# Designing a minibinder for a 14-3-3 protein

The target is a eukaryotic 14-3-3 domain-containing protein, possibly a single domain of it.

Target sequence: MGEREDLVYQAKLAEQAERYDEMVVSMKNVAGMDVELTVEERNLLSVAYKNVIGARRASWRIISSIEQREENKGGEEKLKMIREYRQTVNYSRCLRTWT

Starting binder, 94 residues: SSFKIFIDKFFELAILLFDVAAKIKNFKIMFSLFEELMEVNDEIDDLVENPDSFSPSDLKKVPNKLKSIYDKVKPDSSEDLSDIKELLKDLLNQ

Structure prediction before any mutation:
Amino acid sequence: MGEREDLVYQAKLAEQAERYDEMVVSMKNVAGMDVELTVEERNLLSVAYKNVIGARRASWRIISSIEQREENKGGEEKLKMIREYRQTVNYSRCLRTWT
Amino acid sequence: SSFKIFIDKFFELAILLFDVAAKIKNFKIMFSLFEELMEVNDEIDDLVENPDSFSPSDLKKVPNKLKSIYDKVKPDSSEDLSDIKELLKDLLNQ
Repeated sequence: MGEREDLVYQAKLAEQAERYDEMVVSMKNVAGMDVELTVEERNLLSVAYKNVIGARRASWRIISSIEQREENKGGEEKLKMIREYRQTVNYSRCLRTWT
Repeated sequence: SSFKIFIDKFFELAILLFDVAAKIKNFKIMFSLFEELMEVNDEIDDLVENPDSFSPSDLKKVPNKLKSIYDKVKPDSSEDLSDIKELLKDLLNQ
């Protein structure tokens, strides 16, 4: 009762803060309860998942664009840094279960 | 490069399939598809993280899973899926 409403409110806070990994966690916990989701809760769940996926594409597009420009310039030191950074960004999925 | 084009298309197809899945009335089917799409996105991230160690068969793994999701969405969707079908066909023929 109160736990469900708290989780929905936490998801709304996470949405406003653009912390979509946290938003997913909150709404997955709501979806795991033995009660049918309201239209609002279903909408929040959908928004959360879509934003996580969209942010991954956006991040990858940005880094790939920067990488392409450095490849064209022959900037080997910066290319190494870009490729190492890309691996760091992907570590965010390891934190998804807690945030 | 063709690798970057493939990755961008994988993300695009996953997002398009997510939009269709979100409209499915059956919640259990919808939520199961959301979880499968998240798993696919984790696999795309794996490809991005390890671009030098991937094989041609690794590049087919993601579109095959997206095809499986498409097949699950299709019976429960009233949406026009022709654009998704064509994109998926293009990716599987590479």

The site is mostly helical. Target L45, Y49, I53 and W60 form a nonpolar strip bordered by the basic residues K28, R42, K50, R56, R57 and R61, and the binder lays its first two helices along it. All structures and effects here are computational, with each verdict resting on a prediction of the interface and not on an experiment.

## F31W

Binder F31, in helix 2, rests against target K28, A31, L45 and Y49. Swapping it for tryptophan is predicted to be harmful. W31 keeps all these partners except target Y49, which also loses its hydrogen bond and packing with binder E35. The larger ring may disturb the fit around that tyrosine. The starting design remains the running best.

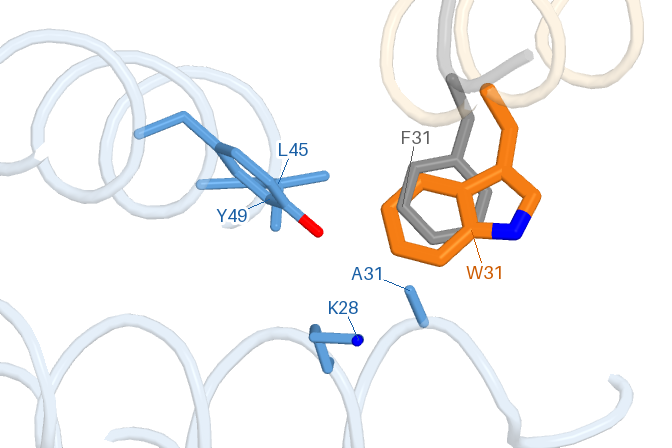
F31W beside target K28, A31, L45 and Y49, with the old side chain gray, the new one orange and target residues blue. Each close-up shows one of several predicted models, with close polar atoms joined by dashes; some don't hold up in repeat predictions, and the text doesn't count them.

## F11Y

In binder helix 1, F11 lies against target R56, R57 and W60. Tyrosine is predicted to be helpful, and this variant becomes the running best. Y11 keeps the same neighbors, while binder D42 gains a salt bridge to target R93. A ring with a polar tip plausibly suits these arginine-rich surroundings.

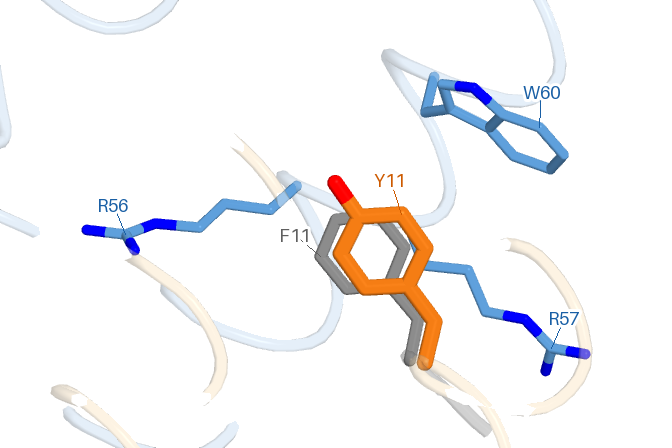
F11Y with target R56, R57 and W60.

## D8M/I15T

Both swaps fall in binder helix 1, where D8 forms salt bridges with target R57 and R61 and touches W60, and binder I15 meets target R57. The pair is predicted to be harmful. M8 retains only target W60, and T15 hardly reaches R57. Lost charge pairing is a likely cause, though the swaps cannot be judged separately.

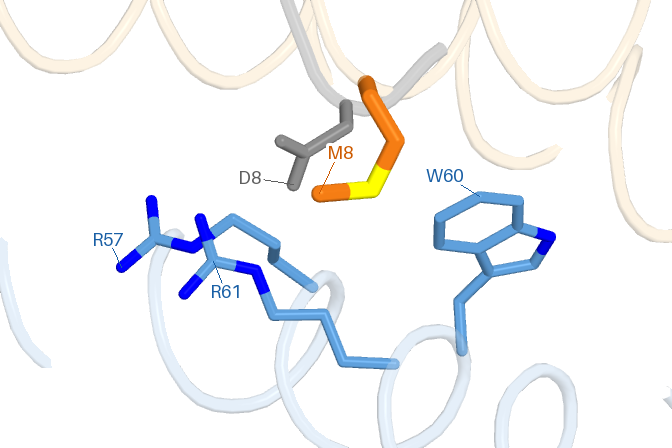
D8M with target R57, W60 and R61.

## F27D/V48S

Early in binder helix 2, F27 contacts target A31, L37 and L45. Further along, binder V48 contacts target W60 and R86. Together the swaps are predicted to be helpful, and both join F11Y in the running best.

D27 still touches target L37, hydrogen-bonds to its backbone and forms a salt bridge with R42. S48 only grazes the target. Binder D45 gains a backbone hydrogen bond with target N90, while binder K25 and D42 lose their respective links to target R42 and R96. The new charge pair may explain the benefit, but neither swap is tested alone.

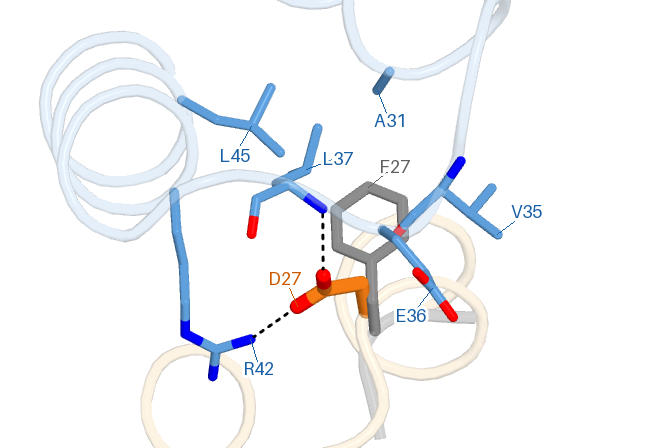
F27D with target A31, L37, R42 and L45.

## F34L

Binder F34, in helix 2, sits on target L45, S46 and Y49. Leucine here is predicted to be very harmful. It holds on to target L45 and Y49 but loses S46, and added packing by binder I15 and M30 does not compensate. A smaller, branched side chain probably covers this patch less well than a flat ring.

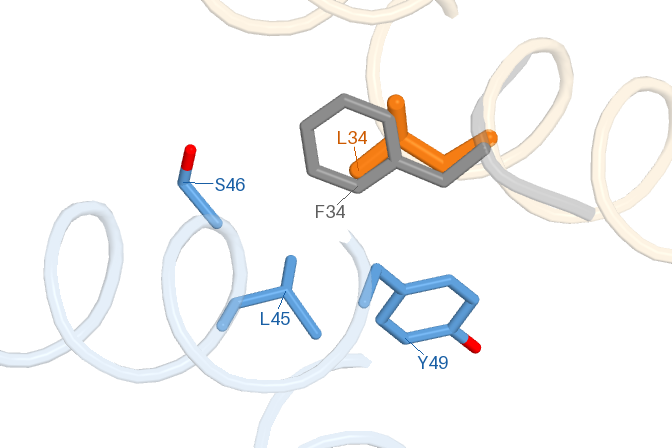
F34L with target L45, S46 and Y49.

## I24M/D27W

I24, in the loop joining the binder's first two helices, has a backbone hydrogen bond with target R42. Binder D27 engages that arginine and target L37. The prediction marks this variant as very harmful. M24 has no lasting contact, and W27 lies across target A31, E36, L37 and R42 without the aspartate's polar bonds. Added bulk seems a poor substitute for satisfying R42, although either swap could be responsible.

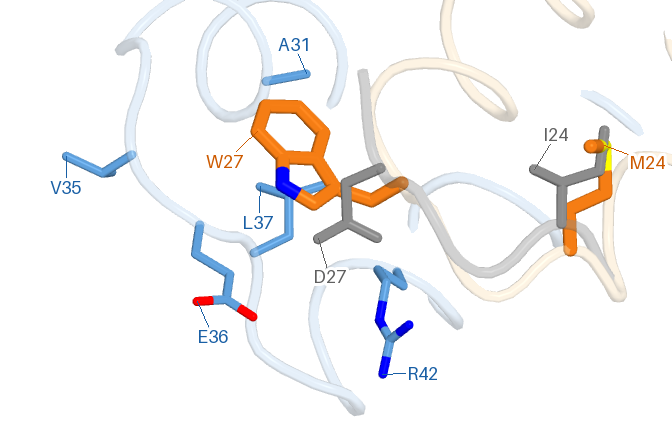
I24M/D27W with target A31, E36, L37 and R42.

## D8K

This swap reverses the charge of binder D8, the partner of target R57 and R61. It is predicted to be strongly harmful. Both salt bridges vanish, and K8 merely brushes target W60. The lysine probably adds repulsion to the loss of attraction.

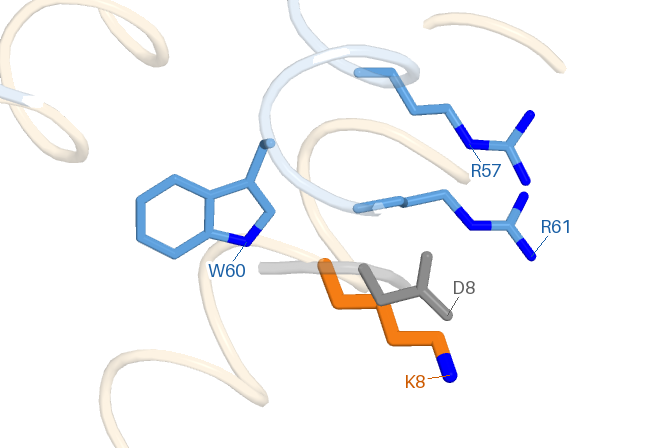
D8K with target R57, W60 and R61.

## K4A

Binder K4, early in helix 1, pairs with target E67 and E71, hydrogen-bonds to Q68 and leans on W60 and S64. Trimming it to alanine is predicted to be harmful. Only the contact with target W60 survives, suggesting that lysine's reach and positive charge matter at this acidic edge.

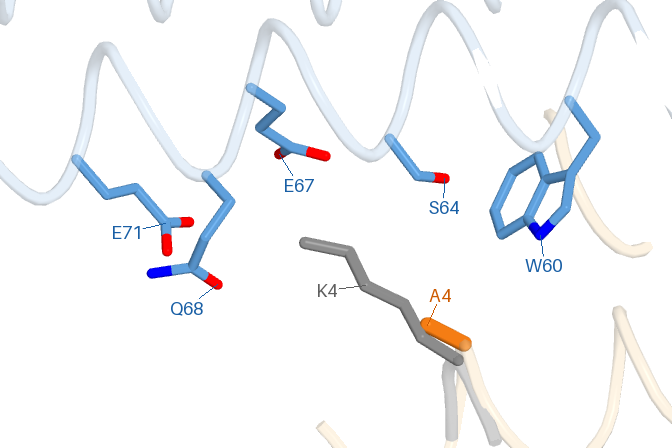
K4A with target W60, S64, E67, Q68 and E71.

## I24F

Binder I24, the loop residue with a backbone bond to target R42, now changes alone. Phenylalanine is predicted to be very harmful. The binder cannot be placed reliably on the target, so no contacts explain the result. One possibility is that the loop needs isoleucine to keep its shape.

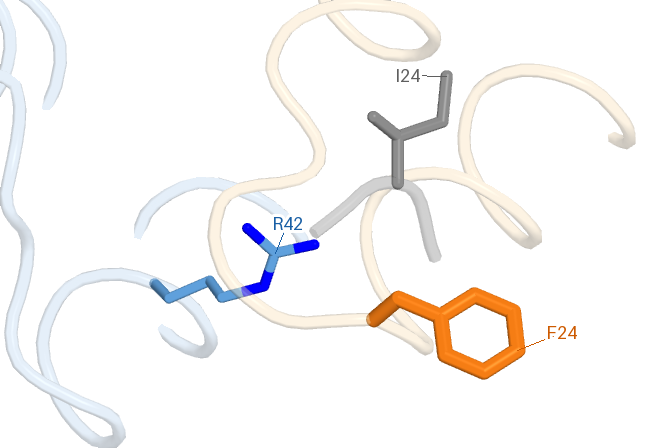
I24F near target R42, with the variant laid onto the earlier design's pose.

## D8I/A22K

In helix 1, binder D8 pairs with target R57 and R61, and binder A22 has a backbone hydrogen bond with target R42. Changing both is predicted to be harmful. The binder docks differently, with I8 on target L45 and K22 skimming target R86, Q87 and Y91. Removing an acid and adding a base may disfavor the original placement among the arginines.

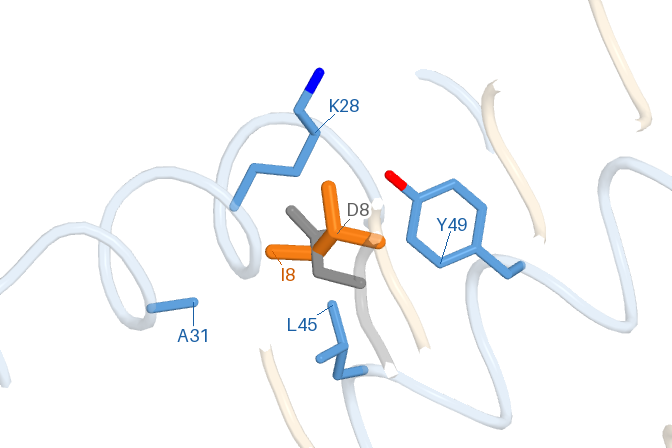
D8I with target K28, A31, L45 and Y49, the old binder laid onto the new pose.

## E12A/F34L

Binder E12, in helix 1, forms a salt bridge with target R57, while binder F34 covers target L45, S46 and Y49. This combination is predicted to be harmful. A12 scarcely meets target R57, and L34 again loses target S46. The setback is smaller than with F34L alone, which the contacts do not explain, so the variant cannot show that the E12 salt bridge is needed.

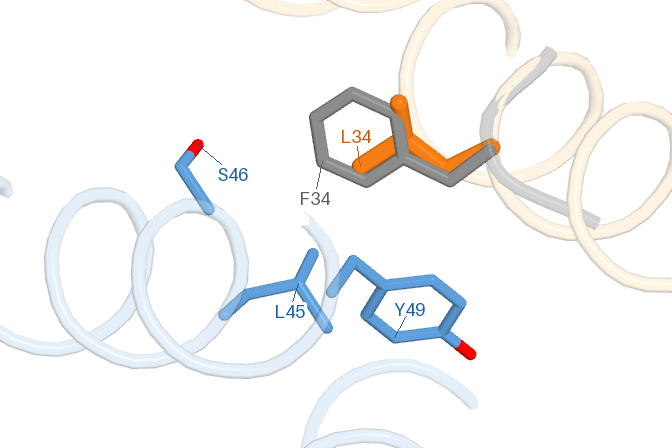
F34L beside target L45, S46 and Y49.

## E12D/F18W

Here binder E12, the partner of target R57, is shortened, and binder F18, which rests on target S46, Y49 and K50 from the same helix, is enlarged. The predicted effect is very harmful. The binder shifts, and neither new residue holds a stable contact. A shorter reach, an oversized ring or both could be the cause.

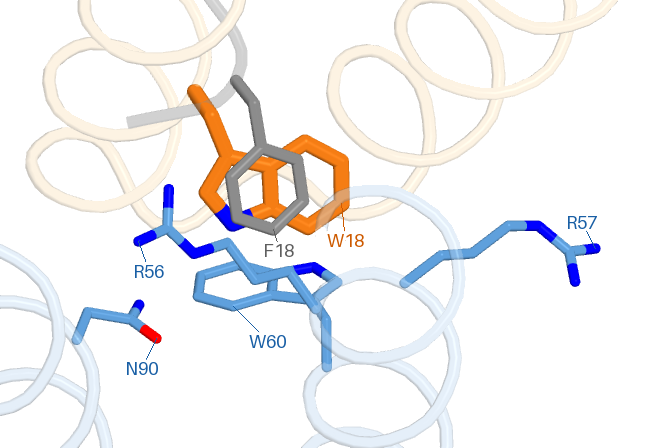
F18W with target R56, R57, W60 and N90, the old binder laid onto the new pose.

## E12R/N41Q

Binder E12 pairs with target R57, and binder N41, in helix 2, touches target I53 and R56. These swaps are predicted to be strongly harmful. No dependable arrangement of the complex emerges. Repulsion between the new arginine and target R57 is plausible, but the longer amide may contribute too.

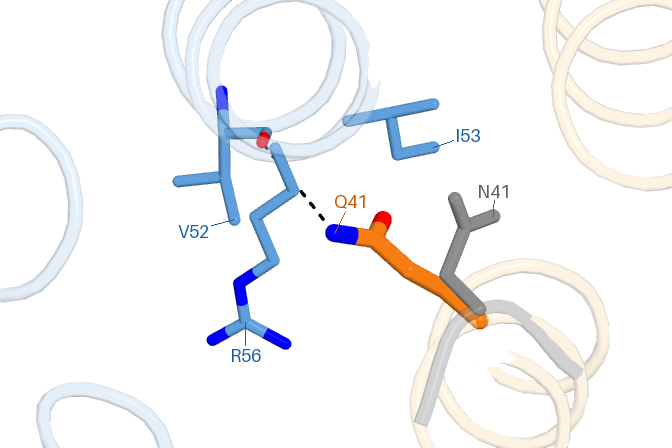
N41Q with target V52, I53 and R56.

## F34Q/E35V

Binder F34 and E35 both lie against target Y49. E35 also hydrogen-bonds to it and forms a salt bridge with target K28. Replacing the two is predicted to be very harmful. Q34 keeps target Y49 and hydrogen-bonds to S46 but leaves L45, while V35 touches target T99 instead of the glutamate's partners. The new bond apparently cannot repay the lost ring and acid.

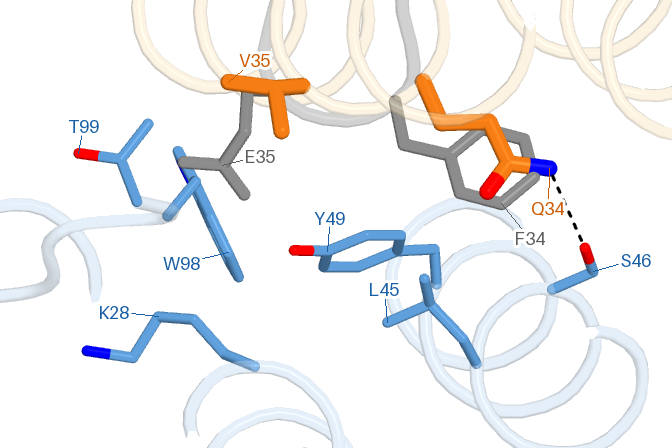
F34Q/E35V with target K28, L45, S46, Y49, W98 and T99.

## K28L

The binder's own K28, in helix 2, makes no persistent contact with the target. Leucine in its place is predicted to be harmful. L28 makes none either, so the interface contacts leave this outcome unexplained.

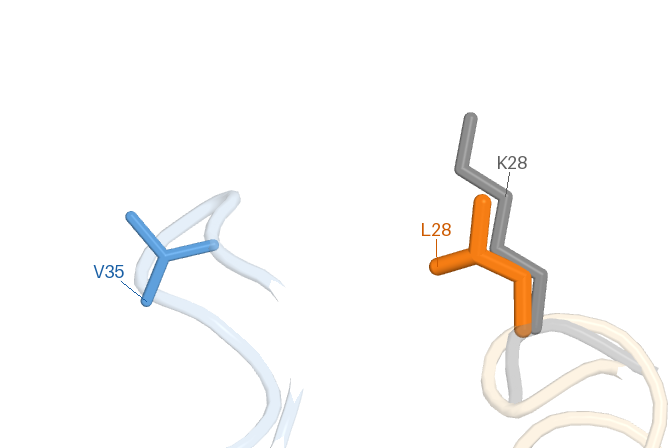
Binder swap K28L with target V35.

## N41D

Binder N41 sits against target I53 and R56, and aspartate adds a charge at nearly the same size. The swap is predicted to be harmful, even though D41 keeps target I53 and forms a salt bridge with R56. Binder D42 and D45 already pair with that arginine, so another acid may crowd like charges together.

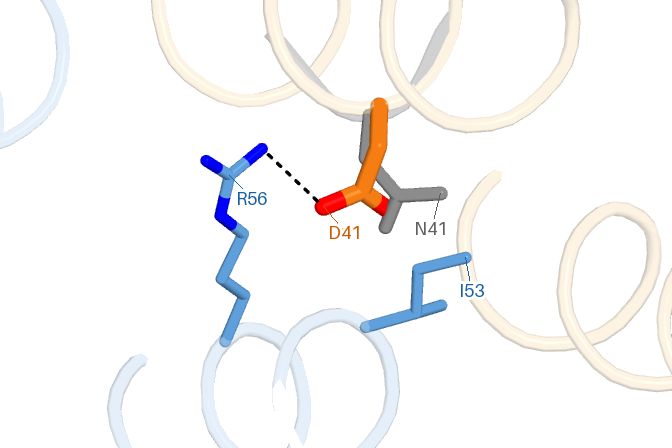
N41D with target I53 and R56.

## F34Y

This swap adds a hydroxyl to binder F34, the ring on target L45, S46 and Y49. The prediction is that it is harmful. Y34 preserves those contacts and hydrogen-bonds to target S46, but binder D45 loses its bonds to target N90 and R93. Accommodating the hydroxyl may nudge helix 2 at a cost further along.

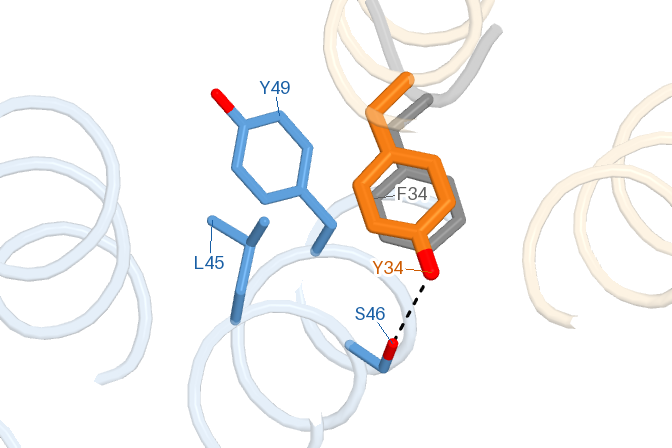
F34Y with target L45, S46 and Y49.

## K4A/F34L

Binder K4 reaches target E67, Q68 and E71, while binder F34 occupies the patch around target L45. The combined swaps are predicted to be very harmful. A4 only brushes target W60 and S64, and L34 again misses target S46. Each swap is unfavorable alone, so both probably contribute.

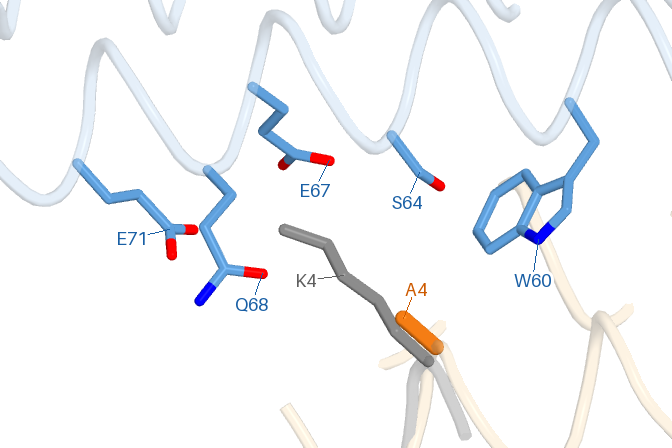
K4A beside target W60, S64, E67, Q68 and E71.

## The overall best design

The best design carries F11Y/F27D/V48S. It is predicted to be far better than the start, and its interface is modelled with confidence.

Final sequence: SSFKIFIDKFYELAILLFDVAAKIKNDKIMFSLFEELMEVNDEIDDLSENPDSFSPSDLKKVPNKLKSIYDKVKPDSSEDLSDIKELLKDLLNQ

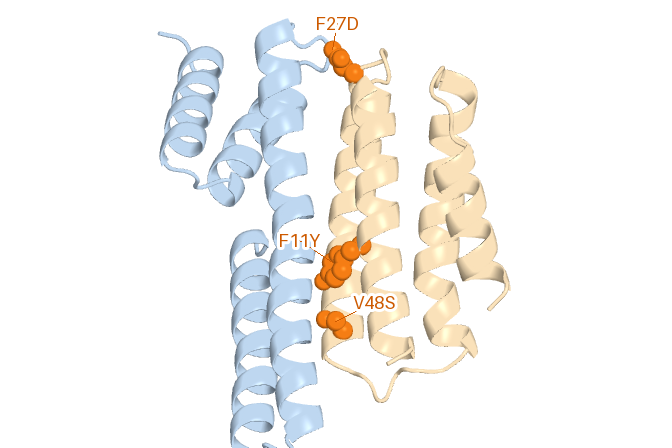
The whole final complex, with the target pale blue, the binder pale orange and the side chains changed by F11Y/F27D/V48S as orange spheres.

## What this target wants from a binder

The predictions favor aromatic rings along the target's nonpolar strip, with matching charges around them. Single swaps support phenylalanine at binder positions 31 and 34, near target L45, and tyrosine at 11, among target R56, R57 and W60. They also support aspartate at binder position 8 for target R57 and R61, lysine at 4 for target E67 and E71, isoleucine at loop position 24 and a neutral asparagine at 41.

Paired swaps give less direct support for binder D27 facing target R42, accompanied by a small polar S48, and for keeping binder F18 and E35 around target Y49.

The predictions disfavor positive charges facing the target's arginines, changes in size or polarity at binder position 34, and tryptophan in the interface positions where it is tried. An extra hydrogen bond or salt bridge is not enough by itself, as F34Y and N41D illustrate: the side chain also has to suit the packing and charges around it.